Scientist: How does a small helical protein grip a site where exposed aromatic rings lie among acidic side chains, mostly on loops? The target is a DUF4265 domain-containing protein from Flavobacteriales.

Target sequence: MNKADTLKKYIETESFEELSALNSQLIFWVDWREEDDAIVEYCEKCINTGTLNAEMGYSGDELLLTIKYKDQVFTEKVMDRDPTLIFLNRVLQPDYEIRFCKGSDGSDTLAFLPLSKAEWLELENIHGKEKLDDLFEVINQDTQMFSKEWDFE

Starting minibinder: MTMREKILEVVEPYREYFRKLSPGEKERFYAVVLDDIVREFLERFYPGRSFTPKNFRKIKGRFEYEFRRLR

The two are predicted to dock like this:
């Protein structure tokens, strides 16, 4: 079963139950308890490049995340959770794009879908770009995921 | 103040204490003590508000993240 077939029911129903039932080799879940290099590892398990890995370590008082992808090495200071996802998404361009699964918003664990550009285009052709943008938020410098303040009753 | 800033204000006084805990003691801190810290935080900064169990877990997770970053 290809990824588009697997995602079809969630996209059509928009139910959290369907989102949460998706295979962990398709979508990955992150909460505040994960170390930032584990996020990169989860993403690699979904896209299976064989070349994406990360490590963390201090340089002086700065905690650094180093991501290796193909023959390149990228390093950024770990500041907060959202910057790590933005950084990882940038490293993967143009091969893959991670989007935030908005159906997980409000949960204590947030979901992210990493697909190739061709796979995103296929889903857009099947379901329409507006529908996908509504369910899967593009990650850029301004995207808020973990940093959103919650409405309290 | 943002929620992040409020959380950091609550976490900072624990810096020396938390830094000296072993990994096992840190896990017990998260399991036993942290709930009370989060409840006190919510009473202090968001008095009179109701919180779902989901919202509580998200805030608690953010506290754990900040505690892990203490040096």
């Amino acid at each position: 079963m290809n990824k588009a077939d697997t995602l079809k029911k969630y996209i059509e129903t928009e139910s959290f139950e369907e989102l949460s039932a998706l295979n962990s080799q398709l979508i990955f879940w992150v909460d505040w308890r994960e170390e930032d290099d584990a996020i990169v590892e989860y993403c690699e398990k979904c896209i299976n490049t064989g070349t994406l890995n990360a490590e963390m370590g201090y340089s002086g008082d700065e905690l650094l995340l180093t991501i290796k992808y193909k023959d390149q090495v990228f390093t950024e200071k770990v500041m907060d959770r959202d910057p790590t996802l933005i950084f990882l998404n940038r490293v993967l361009q143009p091969d893959y794009e991670i989007r935030f699964c908005k159906g997980s918003d409000g949960s204590d664990t947030l979901a992210f879908l990493p697909l190739s550009k061709a796979e995103w285009l296929e889903l857009e052709n099947i379901h329409g770009k507006e529908k996908l943008d509504d369910l899967f938020e593009v990650i850029n410098q301004d995207t808020q995921m973990f940093s959103k303040e919650w409405d309290f009753e | 103040m943002t929620m992040r800033e409020k959380i950091l204000e609550v976490v900072e006084p624990y810096r020396e204490y938390f830094r000296k805990l072993s990994p096992g003691e840190k896990e017990r801190f998260y399991a036993v003590v942290l709930d009370d810290i989060v409840r006190e935080f919510l009473e202090r900064f968001y008095p009179g508000r109701s919180f779902t169990p989901k919202n509580f877990r998200k805030i608690k997770g953010r506290f754990e993240y900040e505690f892990r970053r203490l040096r």

Colleague: It has to cover the rings while giving nearby charges suitable partners. Every structure and binding effect here is computed, and none is measured. Each trial makes replacements in the incumbent, the best binder so far.

Scientist: Compare the T2R, R62S variant with the starting design. Which binds more tightly?

Colleague: The starting design, by a wide predicted margin. The binder's Arg62, in helix 3, lies against the target's Trp32 and pairs with its Asp80, while Thr2, near the binder's N-terminus, has no lasting contact. The variant finds no reliable pose. Serine's short reach is a plausible cause, though the two replacements aren't separated.

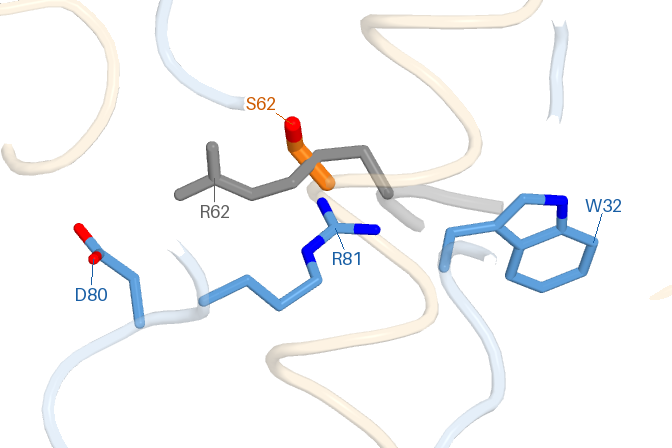
R62S beside the target's Trp32, Asp80 and Arg81, with the old side chain gray, the new one orange and target residues blue. Throughout, dashed lines are the polar contacts of just the one model drawn; the discussion ignores those that don't recur across predictions.

Scientist: Does G61R raise, lower or preserve binding?

Colleague: It lowers predicted binding. Gly61, in the binder's helix 3, only grazes the target's Trp32, and with arginine the placement becomes uncertain. There may be little room for a side chain there.

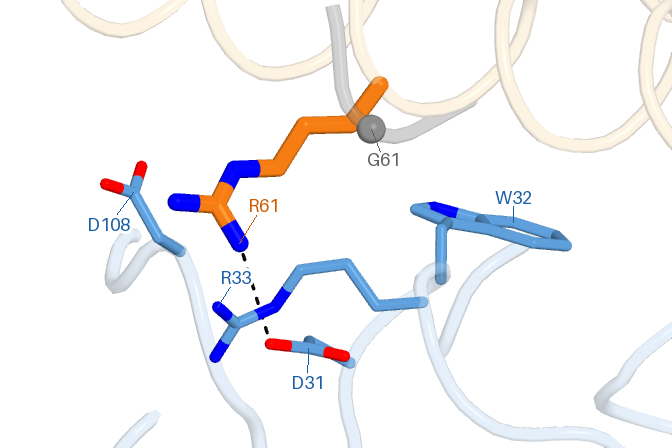
G61R near the target's Asp31, Trp32, Arg33 and Asp108.

Scientist: True or false: Y46N, K58R and R68Y together weaken the binder.

Colleague: True, and greatly, in the prediction. The binder's loop residue Tyr46 covers the target's Phe152. In helix 3, Lys58 meets the target's Ser107, Asp108 and Trp150, and Arg68 bonds to the target's backbone and Glu35. Three contact points change at once and no dependable pose remains, so none can be singled out.

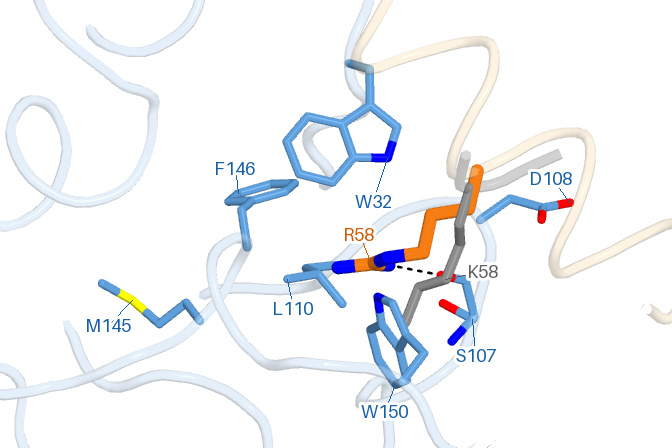
K58R among the target's Trp32, Ser107, Asp108 and Trp150.

Scientist: Would R62Y count as affinity maturation?

Colleague: No, predicted affinity erodes sharply, and the complex is no longer well defined. Tyrosine could in principle stack on the target's Trp32, but it lacks arginine's charge and flexible reach. This lone replacement suggests that a flat surface is not enough here.

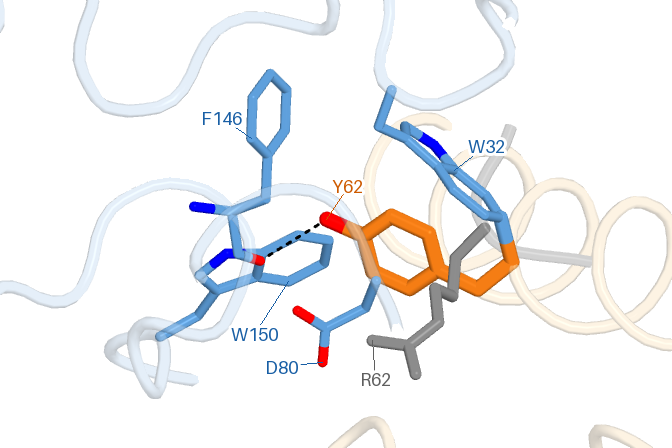
R62Y with the target's Trp32, Asp80, Phe146 and Trp150.

Scientist: Do K58L, G61A and R62M improve or worsen binding?

Colleague: They worsen it severely in the model, leaving no trustworthy pose. All three put nonpolar side chains on the stretch of helix 3 facing the target's Trp32 and Trp150. That might seem to suit tryptophans, but I suspect the nearby acids and backbone need polar partners.

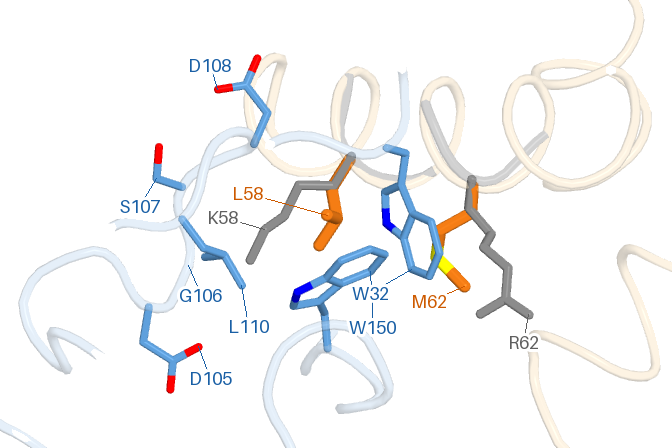
K58L and R62M overlaid on the earlier pose, near the target's Trp32, Asp108 and Trp150.

Scientist: Which binds more tightly, the S50K, K58D variant or the incumbent?

Colleague: The variant is predicted to, and it becomes the incumbent. Where Lys58 only packed, the binder's Asp58 hydrogen-bonds to the target's Trp32 and Trp150, whose indole NH groups are natural donors for a carboxylate. In the binder's loop, Lys50 keeps serine's backbone bond to the target's Glu153 and adds packing against it.

Elsewhere, the binder's Arg62 trades the target's Asp80 for the backbone of Phe146 and Lys148, and the binder's Tyr65 gains a hydrogen bond to the target's Asp36. The tryptophan bonds are an attractive explanation, but the replacements share the credit.

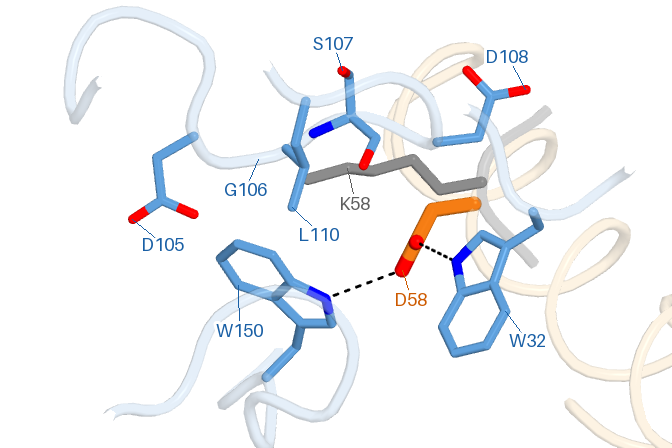
K58D with the target's Trp32, Ser107, Asp108 and Trp150.

Scientist: What do D58E and E64M do to binding?

Colleague: They lower it steeply, by prediction, and the binder has no settled placement. Glutamate keeps the charge of Asp58, but its extra carbon may misplace the carboxylate between the target's tryptophans. Methionine also removes the salt bridge from Glu64, in helix 3, to the target's Arg33. Either could be responsible.

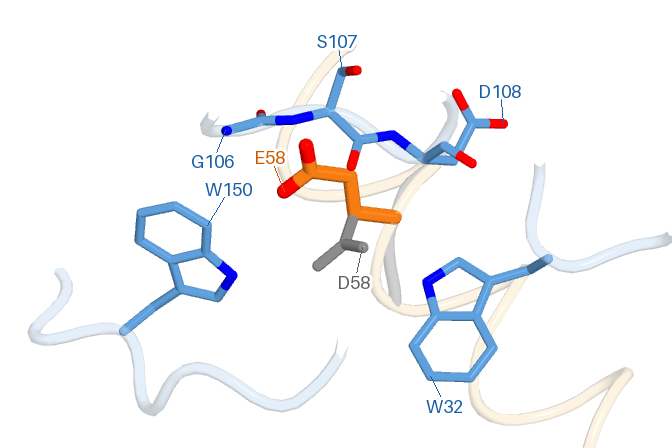
D58E overlaid on the earlier pose, near the target's Trp32, Asp108 and Trp150.

Scientist: True or false: M3R, D58L and R62M make a weaker binder.

Colleague: True, it is predicted to be much weaker, with no credible pose. Met3, in the binder's helix 1, rests on the target's Phe152 and bonds through its backbone to Glu149. Arginine puts a charge at that nonpolar contact, while leucine and methionine cannot reproduce the side-chain hydrogen bonds of the binder's Asp58 and Arg62.

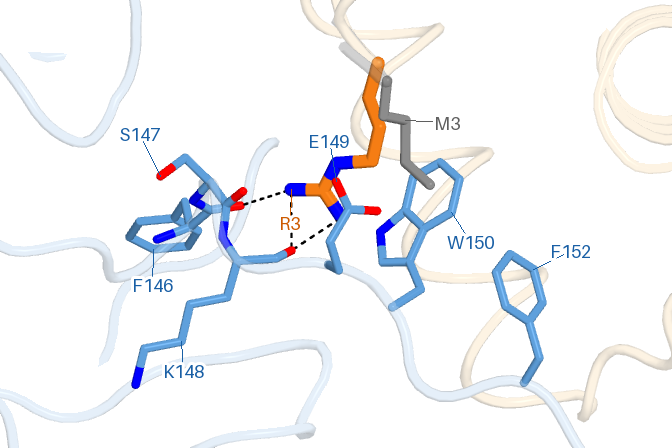
M3R beside the target's Glu149, Trp150 and Phe152.

Scientist: Would G61L with R68K mature affinity?

Colleague: No, computed affinity falls a long way, and the docking is uncertain. Leucine adds bulk where the binder's Gly61 skims the target's Trp32, echoing G61R. Lysine keeps the charge that Arg68 offers the target's Glu35, but has fewer donors for the neighboring backbone. Crowding is my guess, though this pair cannot establish it.

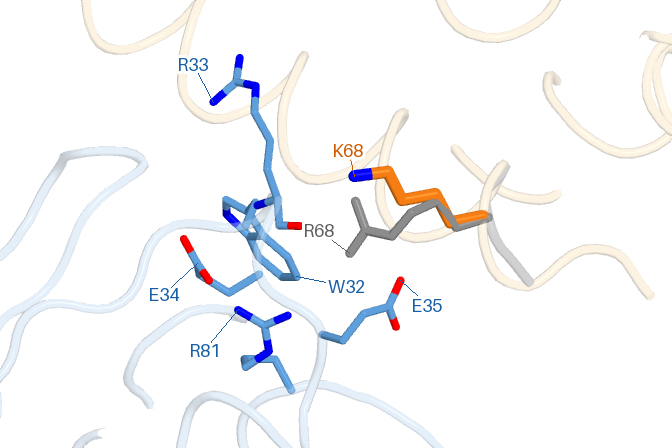
R68K overlaid on the earlier pose, near the target's Trp32, Arg33, Glu34 and Glu35.

Scientist: Can you tell me whether R49K improves or worsens binding?

Colleague: Neither; it looks neutral in the prediction, so the incumbent stays. Both side chains lie against the target's Phe152 from the binder's loop, presumably through their similar hydrocarbon stems. The binder's Met3 also picks up a contact with the target's Trp150, without evident benefit.

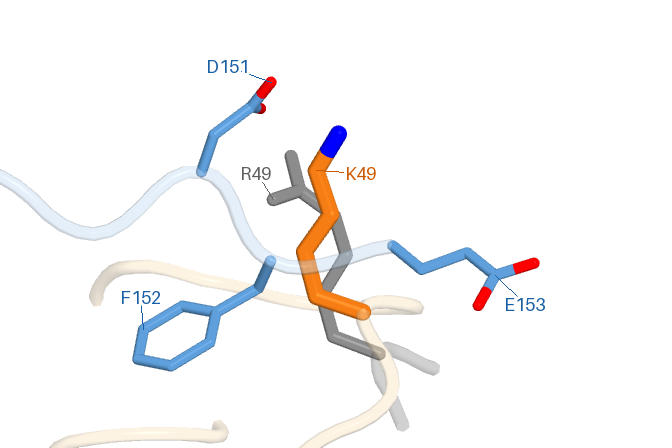
R49K near the target's Asp151, Phe152 and Glu153.

Scientist: Compare the E66R variant with the incumbent. Which holds the target more tightly?

Colleague: The variant, according to the model, and it is carried forward. Glu66, in helix 3, sat close to the target's Asp80, acid against acid. Arginine makes a salt bridge there and a hydrogen bond to the backbone of the target's Met79. The binder's Arg4, Tyr65 and Arg68 each give up a hydrogen bond, so turning repulsion into attraction apparently outweighs those losses.

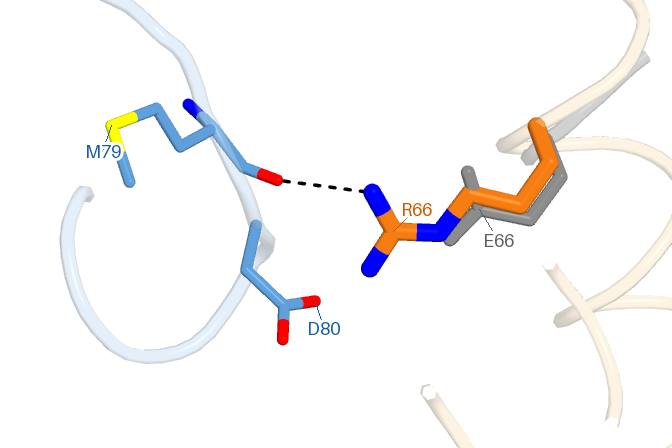
E66R beside the target's Met79 and Asp80.

Scientist: Do R49Y, R66H and R71I raise, lower or preserve binding?

Colleague: They lower predicted binding substantially. The binder's Tyr49 still packs against the target's Phe152, but His66 hardly reaches the target's Met79 and Asp80. At the binder's C-terminus, Ile71 only brushes the target's Tyr58, which Arg71 rested on. The binder's Arg4 gains contacts with that Met79 and Asp80, evidently too little to compensate. Losing the salt bridge probably matters, since histidine is shorter and mostly uncharged.

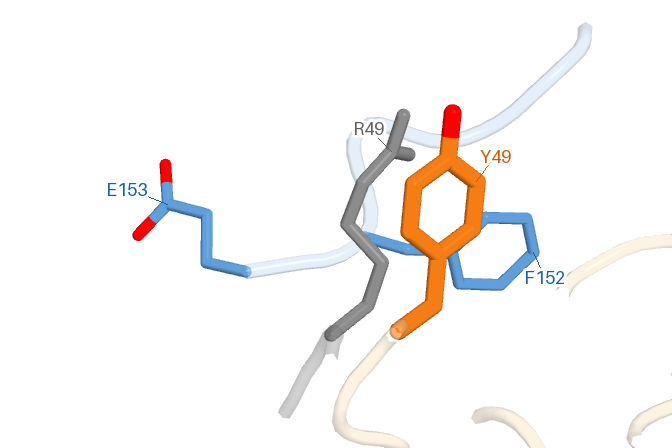
R49Y with the target's Phe152 and Glu153.

Scientist: True or false: R4Q, Y65Q and R71E weaken binding.

Colleague: True, markedly so in the calculation, which yields no convincing pose. Arg4, in helix 1, pairs with the target's Asp80, and Tyr65, in helix 3, spans the target's Trp32, Asp80 and Arg81. Glutamines supply neither that charge nor that broad ring. Glutamate replaces the arginine on the target's Tyr58 and adds negative charge facing an acidic site. Any of these could contribute.

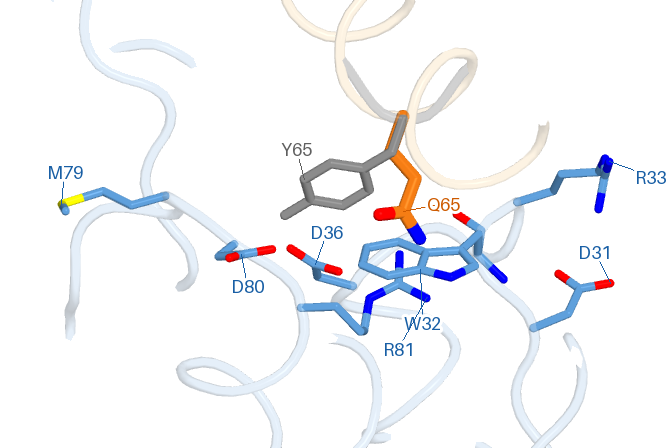
Y65Q overlaid on the earlier pose, near the target's Trp32, Asp36, Asp80 and Arg81.

Scientist: Would R49K, N55Q and R68K be considered affinity-maturing?

Colleague: Yes, predicted affinity rises, and all three enter the incumbent. The binder's Arg68 had by now no stable contact, whereas Lys68 hydrogen-bonds to the backbone of the target's Arg33. Gln55, in helix 3, packs on the target's Trp150 and Phe152 as asparagine did. The binder's Lys49 stays on that Phe152, and its Met3 gains contact with that Trp150.

R49K alone was neutral, which points toward the other two without separating them. Lysine is evidently acceptable at 68, which casts more suspicion on G61L earlier, although the background has changed.

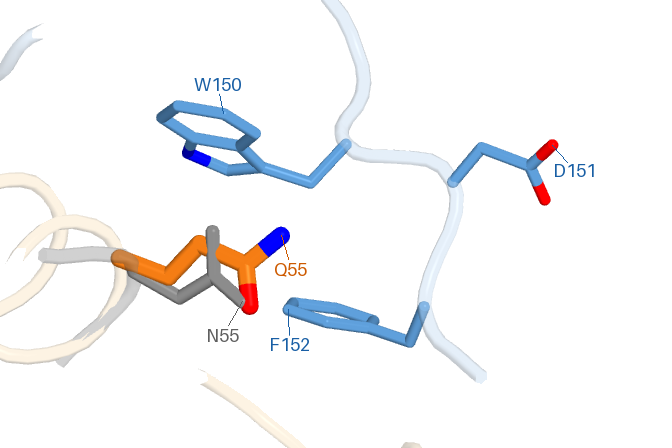
N55Q beside the target's Trp150, Asp151 and Phe152.

Scientist: Do R4K, F51Y and K54A improve or worsen binding?

Colleague: They improve it in the model, giving a new incumbent. The binder's Lys4 keeps the salt bridge to the target's Asp80, and Tyr51, in the loop, keeps the ring contact with the target's Phe152. In helix 3, Ala54 gives up lysine's packing on the target's Ser107 and only skims Gly106 and Asp108. Leu42, in the binder's helix 2, now reaches the target's Phe152, while Arg66 loses its bond to the target's backbone. These small shifts don't clearly explain the gain.

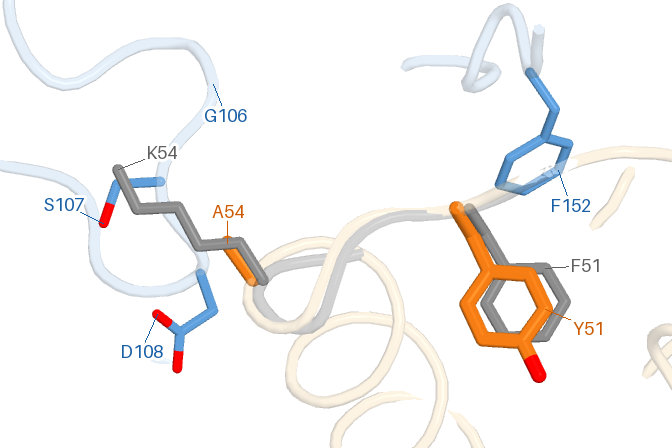
K54A and F51Y near the target's Gly106, Ser107, Asp108 and Phe152.

Scientist: Which binds more tightly, the Y46R, R62D, R71N variant or the incumbent?

Colleague: The incumbent, by far, in the prediction; the variant cannot be placed reliably. The binder loses a ring from the target's Phe152 and a long side chain from its Tyr58. Aspartate at 62 is also short and negative, poorly suited to take over arginine's packing on the target's Trp32 and its bond to the Lys148 backbone.

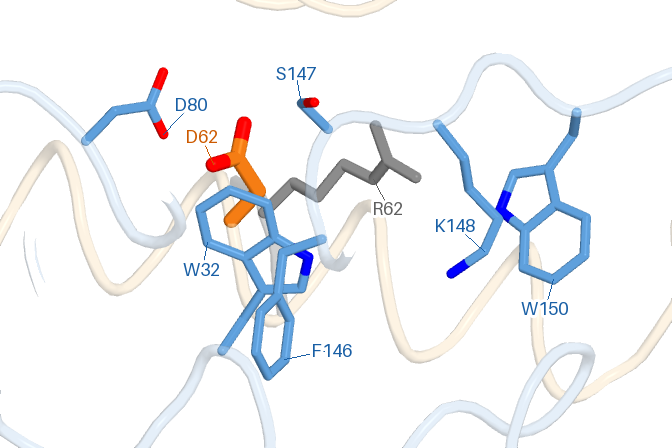
R62D overlaid on the earlier pose, near the target's Trp32, Asp80, Lys148 and Trp150.

Scientist: Which design comes out best overall?

Colleague: The one carrying R4K, R49K, S50K, F51Y, K54A, N55Q, K58D, E66R and R68K. It is predicted to bind far better than the start, with a confidently modelled interface.

Final sequence: MTMKEKILEVVEPYREYFRKLSPGEKERFYAVVLDDIVREFLERFYPGKKYTPAQFRDIKGRFEYRFKRLR

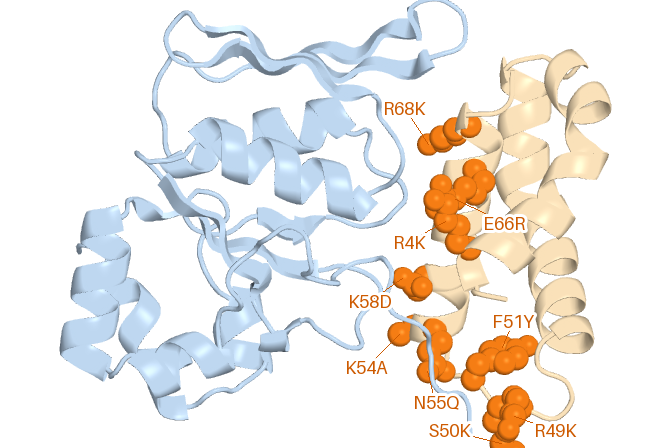
The whole final complex, with the target pale blue, the binder pale orange and side chains that differ from the start as orange spheres.

Scientist: So what does this target want from a binder?

Colleague: The predictions favor polar partners around its tryptophans: a short carboxylate at binder position 58 to bond with both, and arginine at 62 to lie on the target's Trp32 and reach its backbone. The binder's Tyr65 adds a broad ring beside them. The target's Phe152 takes nonpolar cover from the binder's Met3, Leu42, Tyr46, Tyr51 and Ile59, along with Lys49 and Gln55.

Around these, they favor matched charges. Binder positions 4 and 66 offer cations to the target's Asp80, 57 to its Asp108, and 68 and 69 to its Glu35 and Asp36 patch, while the binder's Glu64 answers the target's Arg33.

They disfavor bulk at binder position 61, replacing Arg62, and an acid at 66. Nonpolar residues or glutamate at 58 also look risky, though that evidence comes only from combined replacements.